Researcher: A tryptophan on one of the target's strands sits at this site, near a histidine-bearing loop and some acidic residues. The target is a DNA-binding phage zinc finger domain-containing protein from Paracoccus, possibly just one domain of it.

Target sequence: MPNFTAHQHPALAVGCPTCGKAPDEWCCGANGQLSRDLHRARQAEADREFVEQYGDLAAIVPAATGWLIDPHGRERD

Starting minibinder, 88 residues: SILAEKMLEIYRLAKTDPEEAARRFQELIDRLERVLDGGEDPELAGYSEQELINLIRFMKFNRWRIRERIRRLRRRAAAKKKKKKKHQ

Predicted complex (target, then binder):
Amino acid sequence: MPNFTAHQHPALAVGCPTCGKAPDEWCCGANGQLSRDLHRARQAEADREFVEQYGDLAAIVPAATGWLIDPHGRERD
Amino acid sequence: SILAEKMLEIYRLAKTDPEEAARRFQELIDRLERVLDGGEDPELAGYSEQELINLIRFMKFNRWRIRERIRRLRRRAAAKKKKKKKHQ
């Protein structure tokens, strides 16, 4: 299962269908240089996996030392 | 932190007004990007460059997800209209 809070960008949890990079590897453009942003198809894949795993209303929320997933989008205590 | 509180408020708003939530995330993203470009912002002075970059990445992902959710809601509404027309 992808881990959406373990990386510098949530979409790094999945591989990129555009450039073929594996999870945790940043996207590259056609010139072989790192892309400024992760490819849109990769972000779409990450969203699909996130919704499948946690639902449409879940959120990635800030915590003291990182990020957490709130599966209900509700206030945390 | 004040920024974390703003992000949580936007996440909660996305449940009832996803278009406004997307706008508010964009406003925060623009503000953080200005600081990365050399601007000054007293509320953001305590964040390192890498922390700002990571915050922007996560906010952009959440804004993208909100926009996709809006698209899904619109598709569901259109399908409902088709179904209602077939009931005549």

How do they meet?

Modeller: Binder helix 1 lies against the target strand from A59 to P62. Helix 3 runs from that tryptophan, W67, past target P10 and I60 to the acidic D47 and D56. All structures and outcomes here are computed predictions, unconfirmed by experiment. Each trial is compared with the template, the best design so far.

Researcher: Take K15→R in binder helix 1. The lysine only grazes target L57, H72, G73 and R74.

Modeller: Predicted binding is unchanged. The arginine rests on target L57 and hydrogen-bonds to the E75 backbone, but binder M7 loses target W67. The template stays.

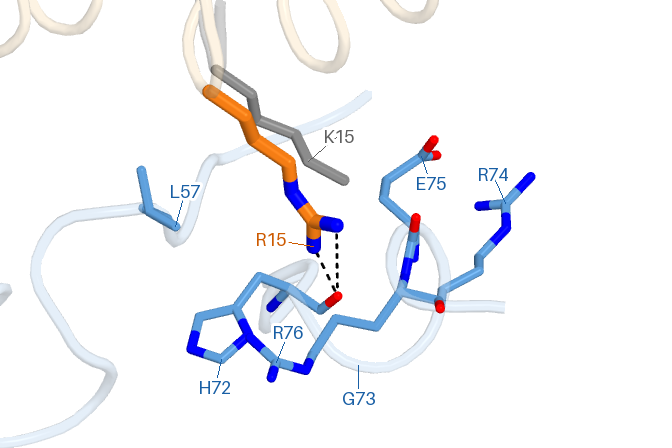
K15→R near target L57 and H72 to R76, with the old side chain gray, the new one orange and target residues blue. These views use one predicted model apiece and draw its polar contacts as dashes; the discussion ignores those that don't recur across predictions.

Researcher: In helix 3, R72 forms salt bridges with target D47 and D56. What does R72→H do?

Modeller: It leaves predicted binding about level. The histidine makes no lasting target contact, so those bridges seem dispensable in the starting design.

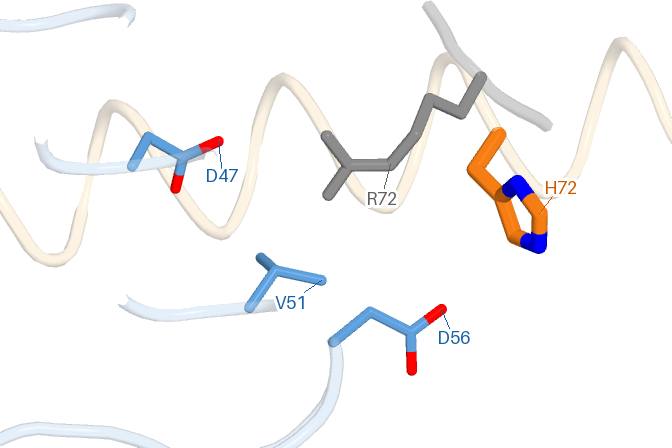
R72→H beside target D47, V51 and D56.

Researcher: And R72→Y, putting a larger ring in place of the same bridges?

Modeller: Again, predicted binding hardly moves. Tyrosine also finds no steady partner, and neither ring is kept.

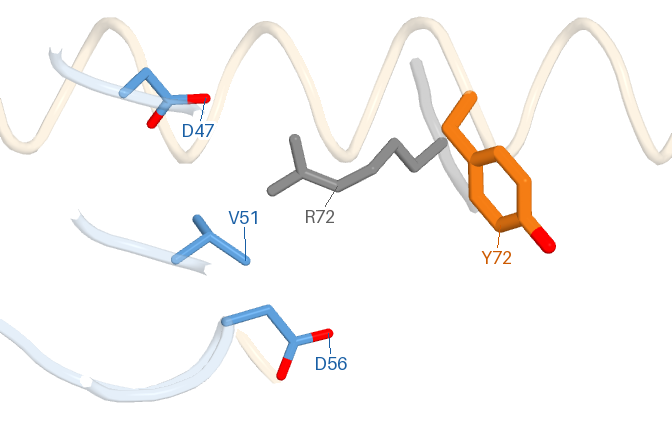
R72→Y with target D47, V51 and D56.

Researcher: Binder R65 packs against target D47 and F50, pairs with D47's charge and hydrogen-bonds to the A58 backbone. What about R65→M?

Modeller: Predicted binding is far weaker, and the complex has no reliable placement. Methionine offers length but neither charge nor hydrogen-bond donors, so arginine's polar tip probably anchors this stretch.

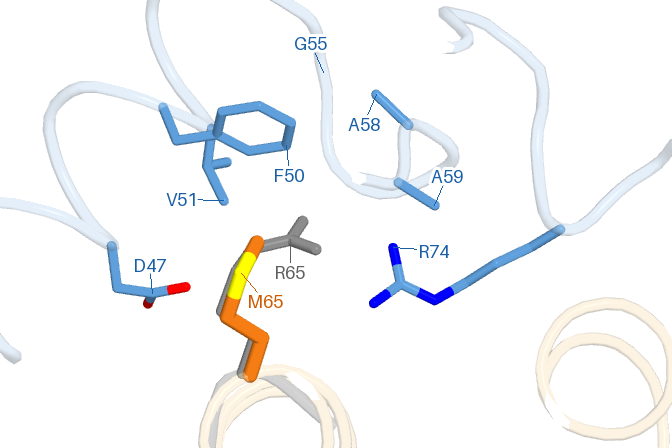
R65→M among target residues including D47, F50 and A58.

Researcher: Next is A4→I/R76→H. Binder A4 touches target P62, and binder R76 has a salt bridge to target D56.

Modeller: Predicted binding is stronger, and this becomes the template. I4 still contacts target P62, while H76 has no steady partner. A larger hydrophobic group may cover the proline better, but the mutations come together, so neither can take the credit.

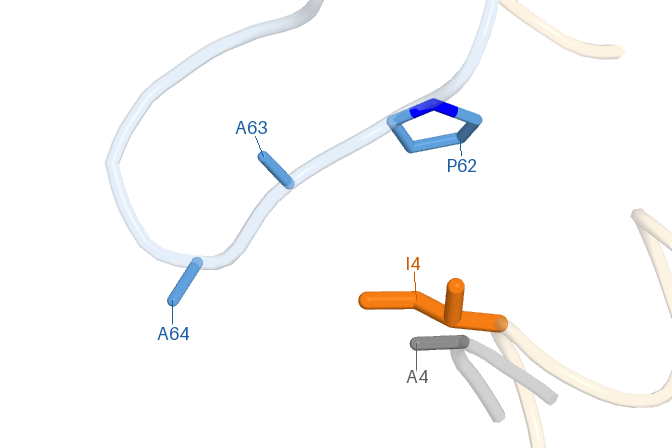
A4→I beside target P62, A63 and A64.

Researcher: Binder R69 lies across target D56 and L57. How does R69→Y fare?

Modeller: There is no real change in predicted binding, so R69 stays. Tyrosine covers the same residues, suggesting that a broad side chain can serve here without a charge.

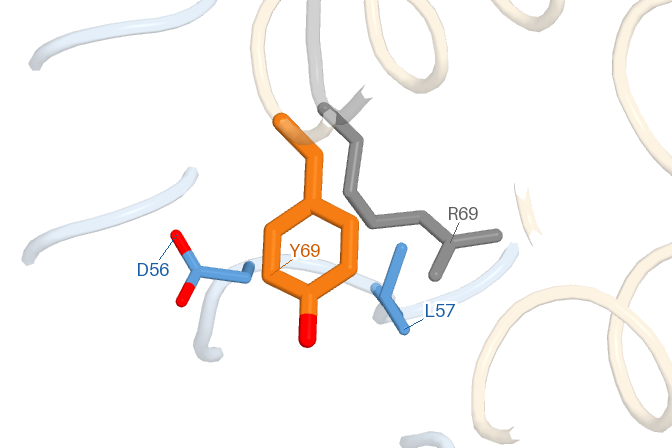
R69→Y against target D56 and L57.

Researcher: R72 still bridges to target D47 and D56. What happens with R72→K?

Modeller: Predicted binding is weaker, with no dependable pose. Lysine keeps the charge that the tolerated rings lacked, so charge alone cannot explain this. The template now lacks R76, which might make position 72 more sensitive, but the contacts don't settle it.

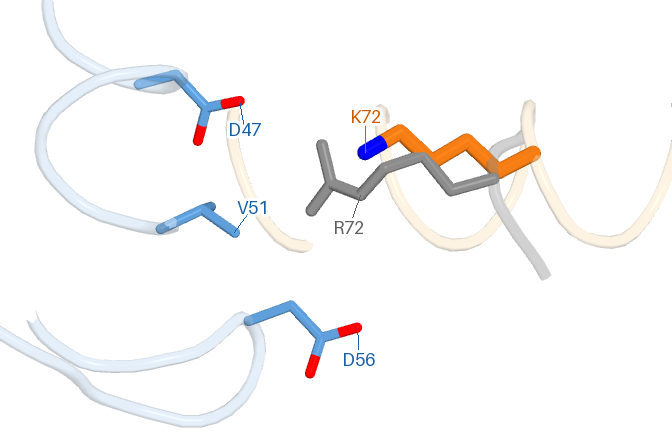
R72→K near target D47, V51 and D56.

Researcher: What about R69→G, removing the side chain that covers target D56 and L57?

Modeller: That gives much weaker predicted binding and an uncertain placement. Glycine cannot supply the packing that arginine and tyrosine share, and it may also loosen the helix.

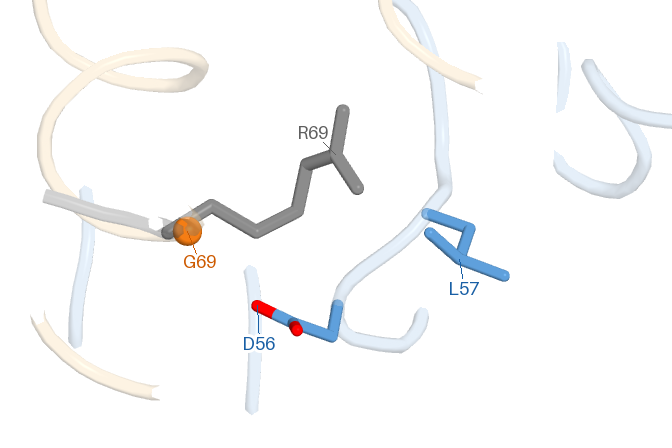
R69→G laid onto the earlier design's pose, beside target D56 and L57.

Researcher: Consider I4→W/R57→V. Binder I4 sits on target P62, and binder R57 on target H9 and W26.

Modeller: Together they make predicted binding weaker. W4 spreads over target P2, P62, A63 and A64. V57 meets target W26 and L38 but leaves H9, and binder F58 loses target P10. Those losses may matter, though either mutation could be responsible.

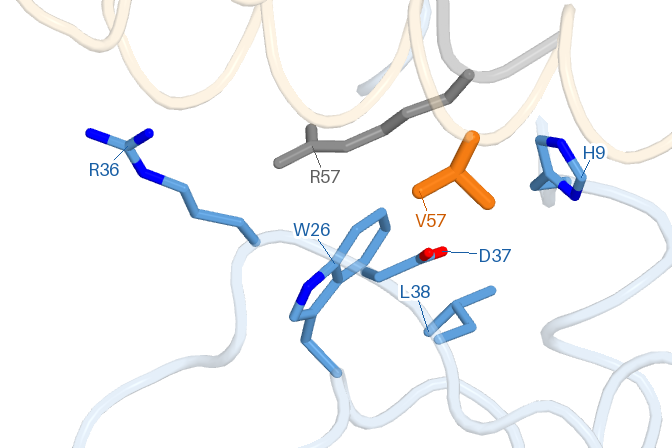
R57→V with target H9, W26, R36, D37 and L38.

Researcher: Binder F61, in helix 3, nestles among target H9, P10, A46 and I60. And F61→M?

Modeller: Predicted binding is far weaker, and no trustworthy pose emerges. This largely hydrophobic patch probably needs a flat, rigid ring, which flexible methionine cannot imitate.

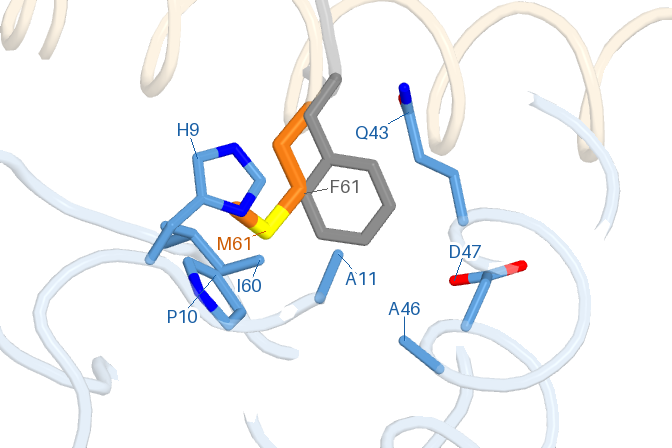
F61→M laid onto the earlier design's pose, among target residues including H9, P10, A46 and I60.

Researcher: What does R57→L do by itself, where the arginine lies on target H9 and W26?

Modeller: It results in weaker predicted binding. Leucine keeps both contacts and adds target L38, while binder R72 loses its bridge to target D47. Hydrophobic contact alone seems insufficient here, perhaps because the neighboring loop is polar.

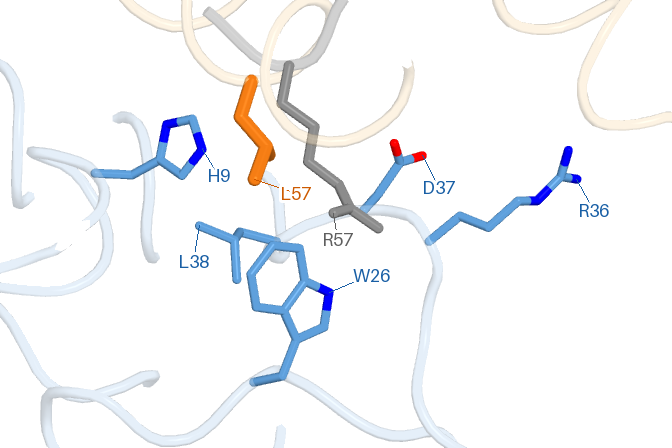
R57→L beside target H9, W26, R36, D37 and L38.

Researcher: Back in helix 1, M7 touches target P62. How about M7→F?

Modeller: Predicted binding is much the same. The ring reaches target W67 as well as P62, as methionine does in the starting design, so either hydrophobic residue seems adequate. M7 stays.

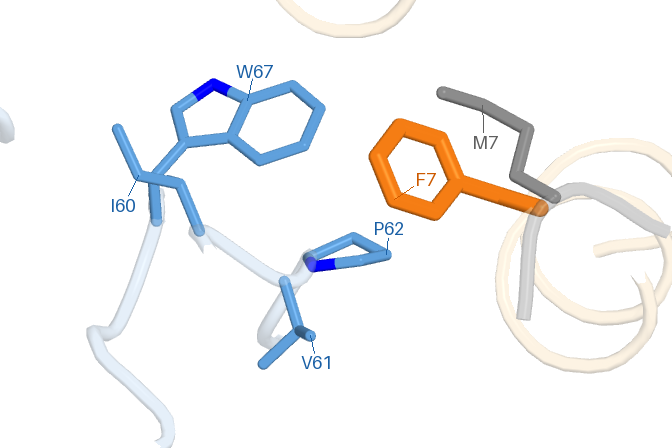
M7→F with target I60, V61, P62 and W67.

Researcher: And R57→H, at that same contact with target H9 and W26?

Modeller: Here predicted binding is stronger, and H57 joins the template. It keeps both contacts, packs against target Q8 and hydrogen-bonds to its backbone. Binder N54 also gains a hydrogen bond to target W67, and binder F58 reaches target T5. A compact polar ring can both pack and hydrogen-bond, which may explain its advantage over leucine and the more flexible arginine.

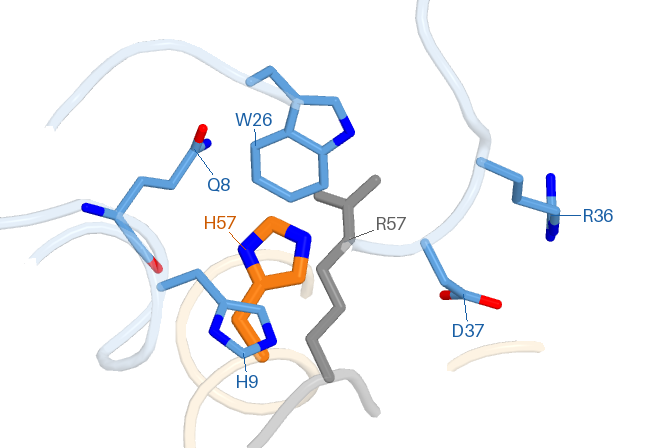
R57→H near target Q8, H9, W26, R36 and D37.

Researcher: On this template, binder K15 just brushes target H72. What does K15→R do now?

Modeller: Predicted binding stays level. Arginine only skims target G73 and R74, so this position looks peripheral, and lysine remains.

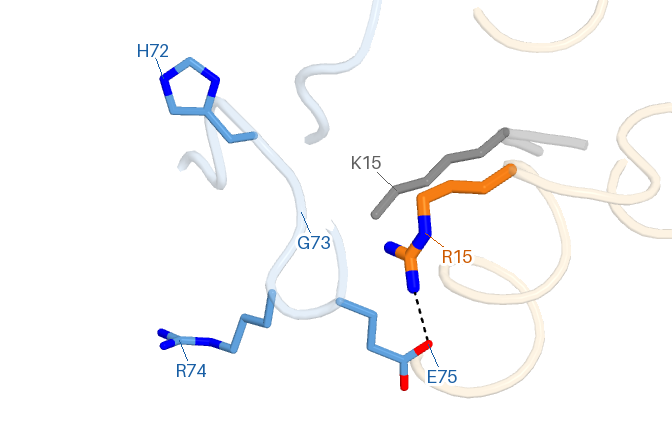
K15→R beside target H72, G73, R74 and E75.

Researcher: Binder W64, in helix 3, rests against target Q43. What about W64→F?

Modeller: Predicted binding is far stronger, making this the new template. Phenylalanine contacts target R40, Q43 and A44. The smaller ring probably sits more snugly along that target helix than the bulky indole.

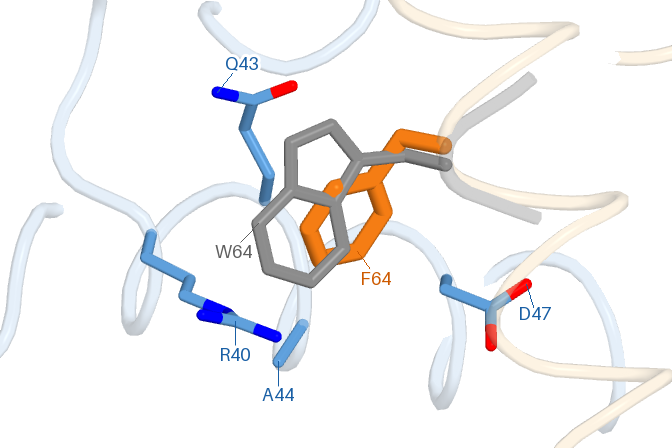
W64→F against target R40, Q43, A44 and D47.

Researcher: Binder E68 touches target D47, placing two negative charges close together. And E68→A?

Modeller: It makes little difference to predicted binding. Alanine scarcely reaches D47, and binder F64 loses target R40. Lost packing may offset any relief from repulsion, or the repulsion may simply be mild. E68 stays.

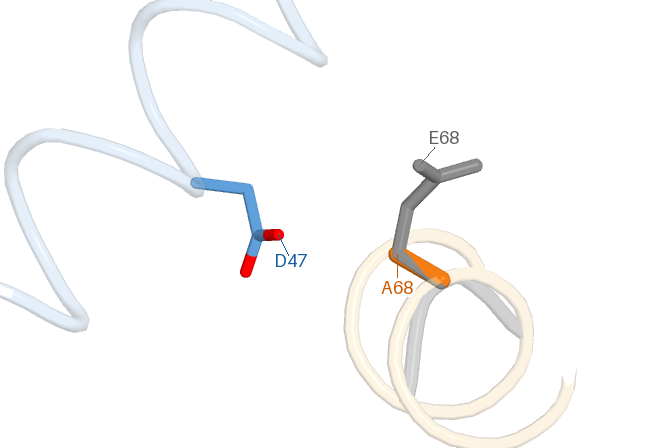
E68→A beside target D47.

Researcher: Take H57→V/F58→V. Binder H57 contacts target Q8, H9 and W26, with a hydrogen bond to the Q8 backbone. Binder F58 packs against target T5, P10, I60 and W67.

Modeller: The pair leaves predicted binding far weaker. V57 touches target W26 and L38 without that hydrogen bond. V58 keeps target I60 and W67 and adds H9, but loses T5 and P10. Helix 1 sheds contacts too. Short branched side chains probably underfill the site, though the blame cannot be divided between them.

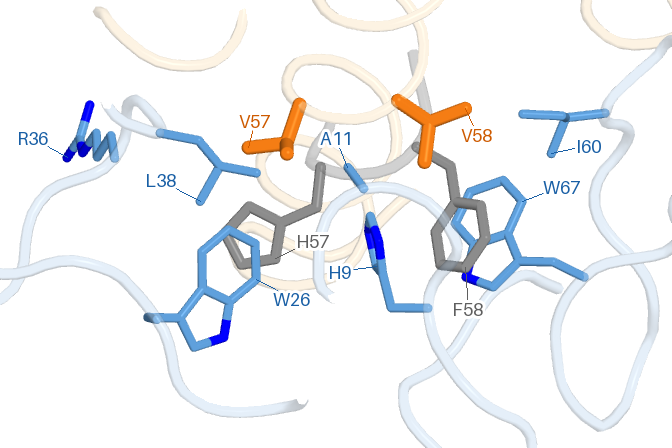
H57→V/F58→V among target residues including H9, W26, L38, I60 and W67.

Researcher: Binder N62 hydrogen-bonds to the backbone of target I60. How does N62→Q compare?

Modeller: Predicted binding is weaker. Glutamine keeps that bond, but binder Y11 loses its own to the I60 backbone, and binder M7 and L8 slip off target W67 and P62. The extra methylene may push helix 1 away from the strand.

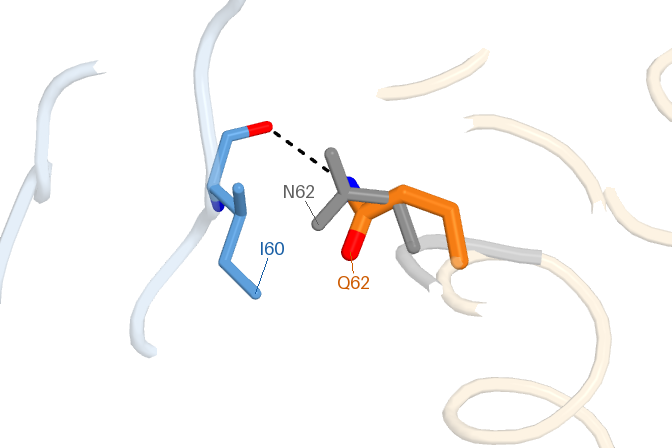
N62→Q beside target I60.

Researcher: What about R69→N, where the arginine covers target D56 and L57?

Modeller: Predicted binding comes out weaker. Asparagine hydrogen-bonds to the target D56 backbone but gives up the packing. Taken with tyrosine and glycine, this suggests that position 69 needs size and reach.

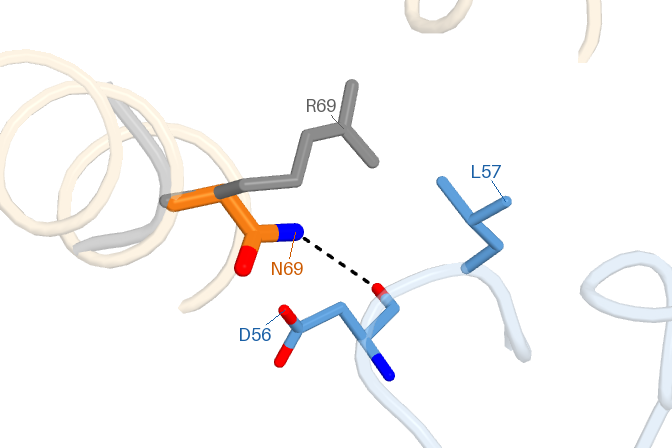
R69→N with target D56 and L57.

Researcher: Which design is best overall?

Modeller: The template carrying A4→I/R57→H/W64→F/R76→H. Its predicted binding is far stronger than the starting design's, and its interface is modelled with confidence.

Final sequence: SILIEKMLEIYRLAKTDPEEAARRFQELIDRLERVLDGGEDPELAGYSEQELINLIHFMKFNRFRIRERIRRLRRHAAAKKKKKKKHQ

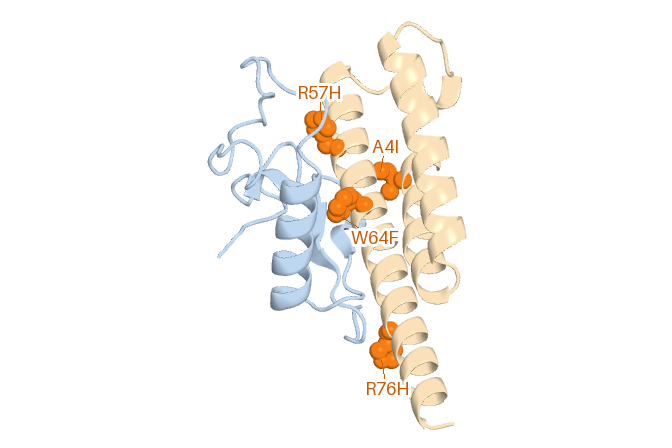
The whole final complex, with the target pale blue, the binder pale orange and the side chains that differ from the start as orange spheres.

Researcher: So what does this target want from a binder?

Modeller: The predictions favor a helix 3 lined with well-fitted rings: histidine at 57 against target Q8, H9 and W26, phenylalanine at 61 over P10, A46 and I60, and phenylalanine at 64 along R40, Q43 and A44. Binder F58, against target P10, I60 and W67, looks worth keeping, although it is never mutated alone.

They also favor precise polar contacts, with binder R65 reaching target D47 and the A58 backbone, and binder N62 and Y11 holding the target I60 backbone. Position 69 suits a large side chain, arginine or tyrosine, over target D56 and L57. Helix 1 supplies hydrophobic cover for target P62 through I4, M7 and L8, while positions 15 and 68 tolerate the changes tried.

The predictions argue against methionine at 61 or 65, leucine at 57, valines at 57 and 58 together, glutamine at 62, tryptophan at 64, small residues at 69 and lysine at 72. Extra contacts or a conserved charge do not by themselves make predicted binding stronger, and the fit of each side chain seems to matter more.